The starting design was a 64-residue minibinder set against a bacterial phosphoribosyl transferase domain-containing protein.

Target sequence: MLKIALLDYVPQRYMRKANFETQETDRFLLGFKAGQRFATHWATKLVSKALSQMDLTNTIIVCIPASCKRTNDRRYKRFSADVCAKCGAINGFEHIQVVGKREKVHISRKHGKQTESNVQIDSDYFQGKRVLLIDDICTTCQTANAFIEQMQAAGADVRMTLFLAKTKNYRRTKQYYN

Starting sequence: MKLNIKLDKELFKDAVEIYEEYKEIYEEELENGDDEEINEETLEEKQSMEKFFKLQKIKYKRSQ

Modelled complex:
């Protein structure tokens, strides 16, 4: 399964020394994560340009969910629809549900310390379907890999994961600094 | 594998179009808005966009 990143992300704690391109990328990614409308539109342009060489007419696009429903809707609902409209892909947004669960008293001992979102995947919908995943920033890709496994367990053929950015090791990548 | 997206004339033209569209939207919302929290959020978006566009303009001039 193919993983592609469009941009390089350098963490905020290193921005003071960062060059112009690194600062620009960082401002865009923060705006996108916050659901800012101009940033969402710009992300749609970038992703659509990156996917323009692919025939996606039989492919479902799914954005890897944010940690809670409110954030997921704000960040991805419009974005997913716009990308699919521009690329001719099928919008899978409504077939992934993000639910926060409160633990029952006697079950909560394993989960009571953590605020965790649960993801519910419509397995009947995704069974045997071609899927392209989109995510915002991959540092270790641990969250993305877990979601890929959940989609595959649901019977999806996950062909690709596209990240807006990959976190880079700032000490080994001189191109980010003046 | 990584795909580098370079700022070119097409992307800069797209950035200007997005800037002009959202500048008008944000200004209209701030003029007509009556909810303080929504107005603060809209102002934050507008300020963020202005900083992004300023950086895009500098990047475009550098690439000429």
């Amino acid at each position: 399964m193919l993983k592609i990143a469009l941009l390089d992300y350098v963490p905020q704690r290193y921005m003071r020394k960062a060059n112009f391109e690194t600062q620009e990328t960082d401002r865009f990614l923060l705006g996108f994560k916050a659901g800012q409308r101009f940033a969402t539109h710009w992300a749609t342009k970038l992703v659509s340009k990156a996917l323009s060489q692919m025939d996606l007419t039989n492919t479902i696009i799914v954005c890897i969910p944010a940690s809670c429903k409110r954030t997921n809707d704000r960040r991805y609902k419009r974005f997913s629809a716009d990308v699919c409209a521009k690329c001719g892909a099928i919008n899978g947004f409504e077939h992934i549900q993000v639910v926060g669960k409160r633990e029952k008293v006697h079950i909560s001992r394993k989960h009571g310390k953590q605020t965790e979102s649960n993801v519910q995947i419509d397995s009947d919908y995704f069974q045997g379907k071609r899927v392209l995943l989109i995510d915002d920033i991959c540092t270790t890709c641990q969250t993305a890999n877990a979601f890929i496994e959940q989609m595959q367990a649901a019977g999806a053929d996950v062909r690709m994961t596209l990240f807006l950015a990959k976190t880079k090791n700032y000490r080994r990548t001189k191109q980010y600094y003046n | 594998m990584k795909l580098n997206i370079k700022l070119d004339k097409e992307l800069f033209k797209d950035a200007v179009e997005i800037y002009e569209e959202y500048k008008e939207i944000y200004e209209e919302e701030l003029e007509n808005g009556d909810d303080e929290e929504i107005n603060e959020e809209t102002l934050e978006e507008k300020q963020s966009m202005e900083k992004f566009f300023k950086l895009q303009k500098i990047k475009y001039k550098r690439s000429q």

The binder's N-terminal loop ran alongside a target strand, forming a backbone hydrogen bond with A5 there. Its two helices lay across a helical face of the target, where the aromatic residues F20, F28, F38 and W42 were bordered by charged ones, including E21, E24, R37, K45 and K49. All structures and outcomes here were computed rather than measured, with each mutation's effect inferred from a model's assessment of the predicted interface.

The first trial changed D to A at position 14, in the first helix, where the aspartate formed a salt bridge with target K45. The mutation was predicted to impair binding severely. The binder could no longer be placed reliably, suggesting that this charge pair helped to anchor the helix.

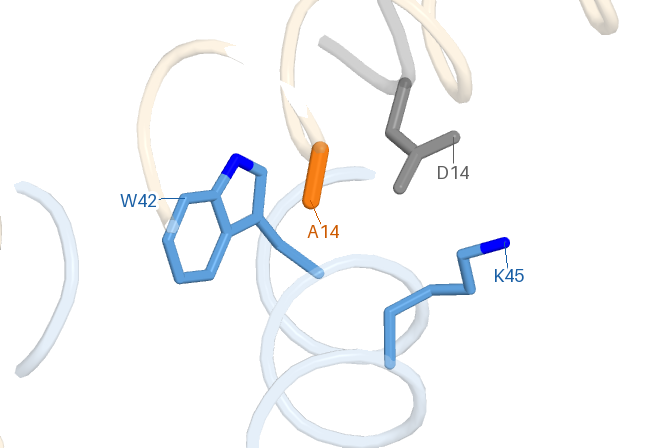
D to A at position 14 beside target W42 and K45, with the old side chain gray, the new one orange and target residues blue. In every panel, a dashed line is a polar contact in that particular model; the text goes by what most predictions agree on, which may be fewer bonds.

The second trial changed K to Q at position 13, a first-helix site with no persistent target contact. This was computed to be strongly favorable and was carried forward. The glutamine made no lasting contact either, while binder K51 stopped resting against target R27 and binder K59 lost its salt bridge to target E21. These contacts did not explain the gain.

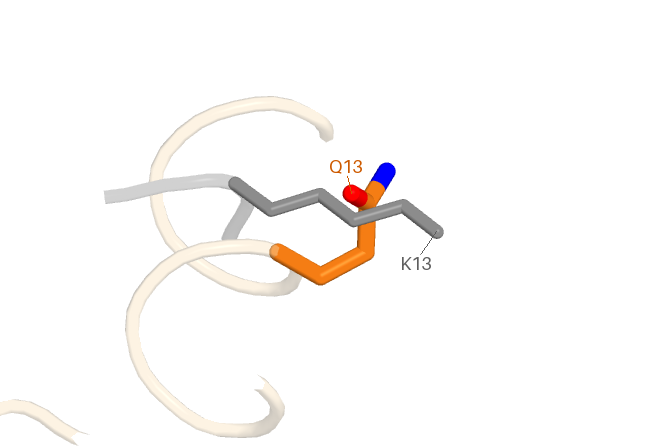
K to Q at position 13, with no target residue near enough to draw.

The third trial combined A to E at position 15, Y to A at position 26 and F to S at position 52. On the target, the alanine had touched W42, the tyrosine R37 and the backbone of F38, and the second-helix phenylalanine F28, F38 and W42. The combination was predicted to be highly deleterious, and no dependable binding arrangement emerged. Both a charge beside the tryptophan and the loss of aromatic bulk were plausible causes.

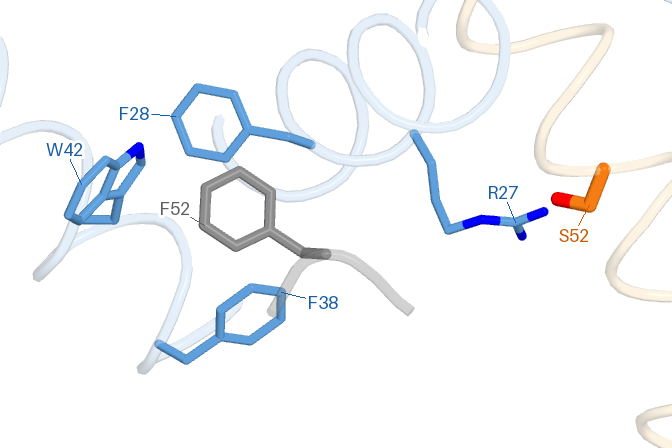
F to S at position 52, overlaid on the earlier pose, with target R27, F28, F38 and W42.

In the fourth trial, L to M at position 11 replaced a first-helix leucine lying against target W42. It was predicted to improve binding and joined Q13 in the best design so far. Methionine kept that contact and also reached target L46 and K49, probably because its longer, flexible chain fitted the surface better. Binder M1 also gained a backbone hydrogen bond to target K3.

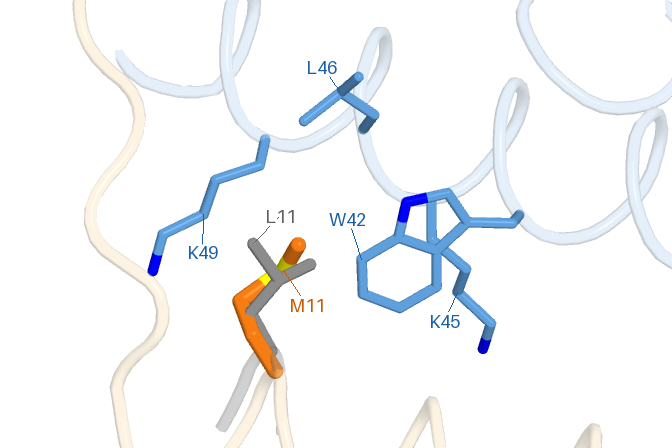
L to M at position 11, with target W42, K45, L46 and K49.

The fifth trial introduced Y to Q at position 22, K to D at position 51 and L to V at position 55. The tyrosine had contacted target R37, F38 and H41, while in the second helix the lysine had touched target E24 and the leucine E21 and E24. Together, the mutations were computed to be strongly unfavorable. Glutamine preserved a hydrogen bond to H41 but lost R37, aspartate sat near the like-charged E24, and valine kept the leucine's partners. Repulsion and reduced packing may both have contributed.

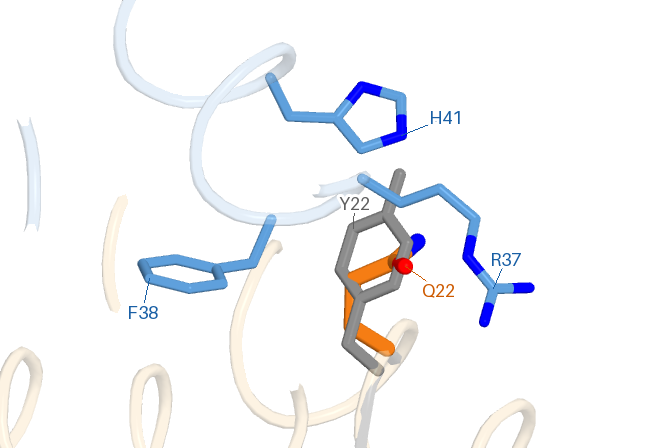
Y to Q at position 22, with target R37, F38 and H41.

Next came I to S at position 5, S to W at position 48 and K to R at position 51. The loop isoleucine had nestled against target L46, K49 and A50, the second-helix serine against R27 and F38, and the lysine against E24. This set was predicted to impair binding greatly. Tryptophan added contacts with target F28 and A39, and arginine formed a salt bridge with E24, but position 5 lost its packing and binder M1 its strand hydrogen bonds. Loosening of the loop may have outweighed the gains.

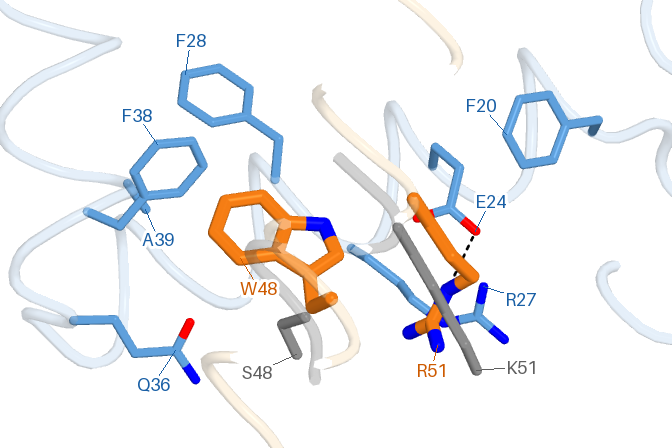
S to W at position 48 and K to R at position 51, with target residues including E24, R27, F28 and F38.

The seventh trial changed M to Q at position 1, whose backbone hydrogen-bonded to target K3 and A5. The predicted effect was neutral, and methionine was retained. Glutamine kept only the bond to A5, and the tolerance perhaps reflected an interaction made mainly through the backbone.

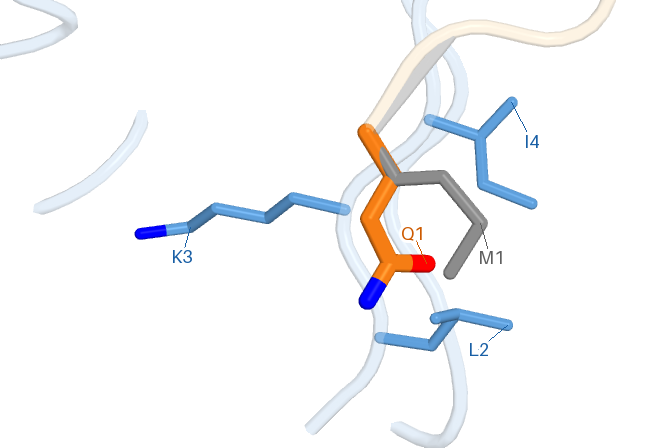
M to Q at position 1, with target L2, K3 and I4.

The eighth trial brought together L to F at position 7, D to S at position 14 and E to G at position 45. The loop leucine had touched target W42 and the aspartate K45, while the second-helix glutamate had paired with target R37 and leaned on Q36 and F38. The result was computed to be highly unfavorable. Phenylalanine still met W42, but serine formed no salt bridge and glycine only grazed Q36. Lost charge pairing and glycine's tendency to destabilize helices were possible reasons.

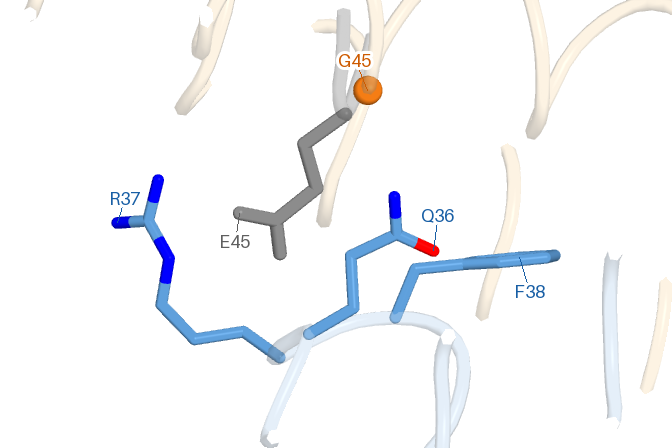
E to G at position 45, with target Q36, R37 and F38.

In the ninth trial, Y to R at position 26 replaced the first-helix tyrosine that lay against target R37 and hydrogen-bonded to the F38 backbone. A strongly deleterious effect was predicted, with no reliable placement of the binder. A positive charge so near target R37 may have been repelled.

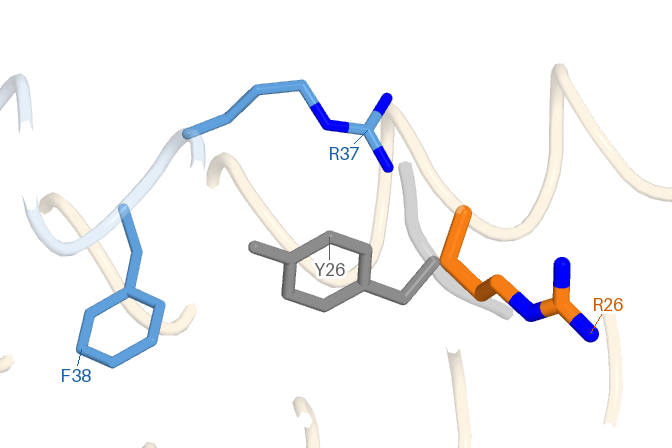
Y to R at position 26, overlaid on the earlier pose, with target R37 and F38.

The tenth trial comprised L to I at position 7, D to T at position 14 and S to K at position 48. Their target partners had been W42 for the leucine, K45 for the aspartate, and R27 and F38 for the serine. These mutations were predicted to impair binding sharply. Isoleucine kept W42 and lysine kept only F38, while threonine touched W42 and K45 without a salt bridge. The missing carboxylate was again a suspect, although its share could not be separated.

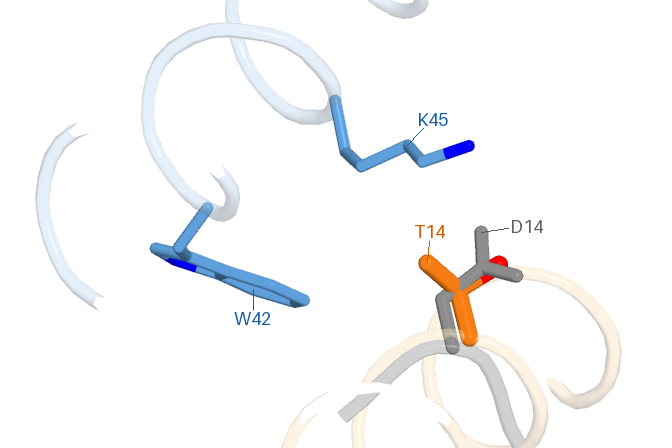
D to T at position 14, with target W42 and K45.

The eleventh trial made D to N at position 14, Y to A at position 22 and E to D at position 45. The acidic residues had paired with target K45 and R37, respectively, and the tyrosine had covered target R37, F38 and H41. The variant was computed to be very unfavorable, and its position on the target was uncertain. A neutralized charge, a missing ring and a shorter acidic side chain could each have played a part.

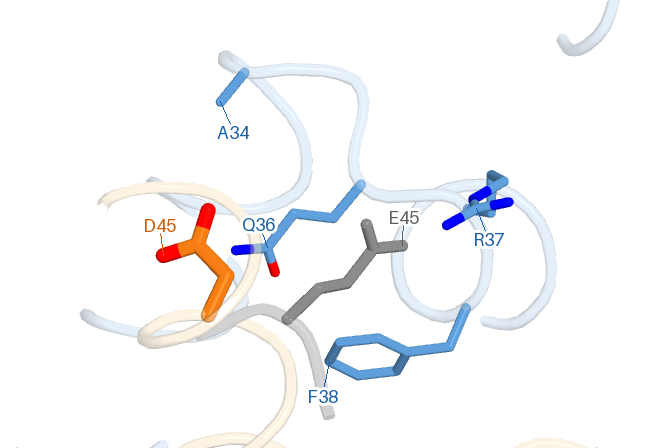
E to D at position 45, overlaid on the earlier pose, with target A34, Q36, R37 and F38.

The twelfth trial changed L to H at position 55, where leucine rested against target E21 and E24. This was predicted to be severely deleterious. Histidine touched target F20 and E24, and distant contacts shifted, including loss of the bond between binder M1 and target K3. The rigid, more polar ring may have altered how the whole binder sat.

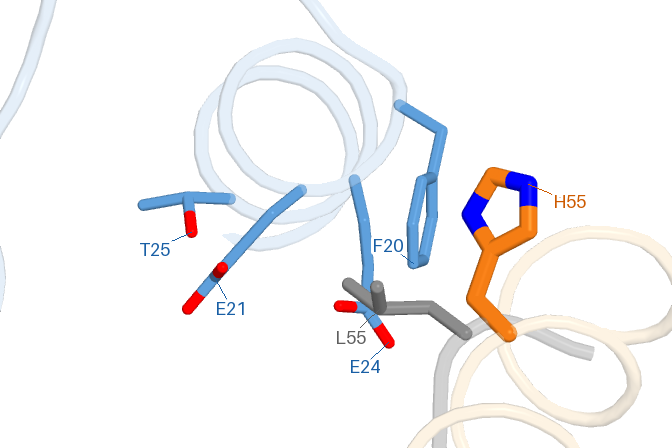
L to H at position 55, with target F20, E21, E24 and T25.

In the thirteenth trial, F to M at position 52 replaced the ring seated among target F28, F38 and W42. The substitution was predicted to impair binding greatly. Methionine reached F28 and W42 but not F38, and binder M1 lost its strand hydrogen bonds. A thin, flexible chain apparently filled this aromatic site less well than a ring.

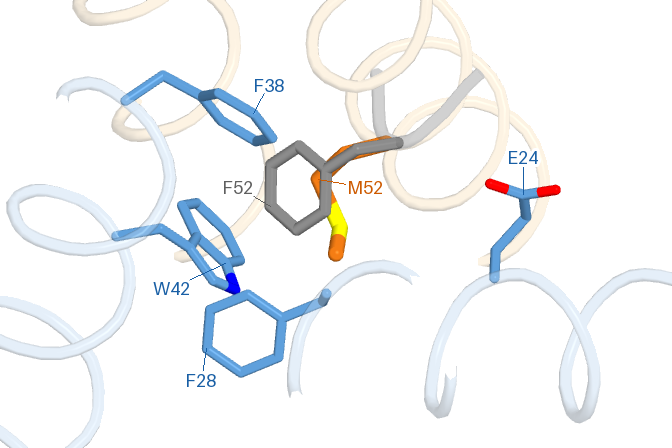
F to M at position 52, with target E24, F28, F38 and W42.

The fourteenth trial combined K to P at position 6, K to R at position 51 and F to W at position 52. The loop lysine had no regular partner, binder K51 touched target E24, and the phenylalanine met target F28, F38 and W42. The combination was predicted to be beneficial and became the best design so far. Tryptophan kept those aromatic partners, arginine gained a salt bridge to E24, and proline made no lasting contact. A larger ring, charge pairing or a stiffer loop might have helped, but none was tested alone.

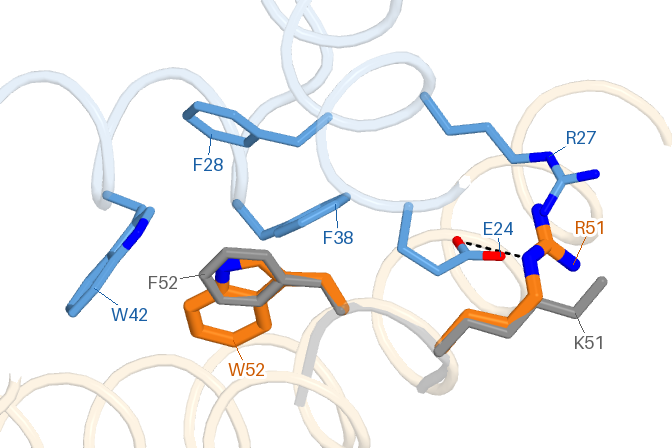
F to W at position 52 and K to R at position 51, with target E24, R27, F28, F38 and W42.

The fifteenth trial introduced Y to L at position 26, E to I at position 45 and K to G at position 54. The tyrosine and glutamate had both engaged target R37 and F38, and the second-helix lysine had touched target F20. The set was predicted to be neutral and was not kept. Leucine only brushed R37 and glycine F20, while isoleucine lay against target Q36 and F38 without a salt bridge. The polar bonds from positions 26 and 45 therefore seemed dispensable in this background.

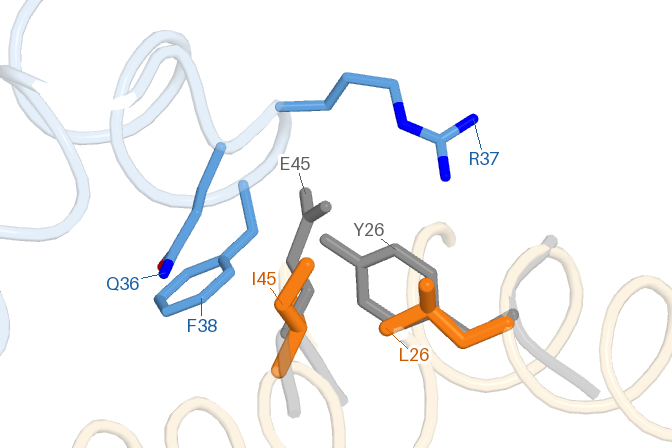
E to I at position 45 and Y to L at position 26, with target Q36, R37 and F38.

The best design overall came from the fourteenth trial and differed from the start by carrying P6, M11, Q13, R51 and W52.

Final sequence: MKLNIPLDKEMFQDAVEIYEEYKEIYEEELENGDDEEINEETLEEKQSMERWFKLQKIKYKRSQ

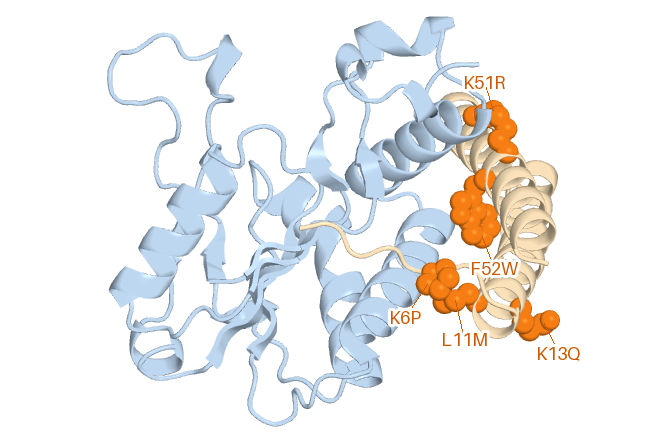
The final complex, with the target pale blue, the binder pale orange and side chains that differ from the start shown as orange spheres.

Against this target, the predictions favored a binder that covered the aromatic patch of F28, F38 and W42 and paired with the charges around it. On the binder, the clearest preferences were an aromatic ring at position 52, aspartate at 14 facing target K45, methionine over leucine at 11 and leucine over histidine at 55. Glutamine at 13 was also strongly favored, for no evident structural reason. Support for isoleucine at 5, tyrosine at 22, proline at 6 and arginine at 51 was weaker, coming only from combined mutations, and positions 26 and 45 accepted aliphatic side chains in one such combination. The predictions argued against removing the charge at 14 or the ring at 52, placing arginine at 26 beside target R37 and, more tentatively, setting an acid at 51 beside target E24 or loosening the N-terminal loop from the target strand.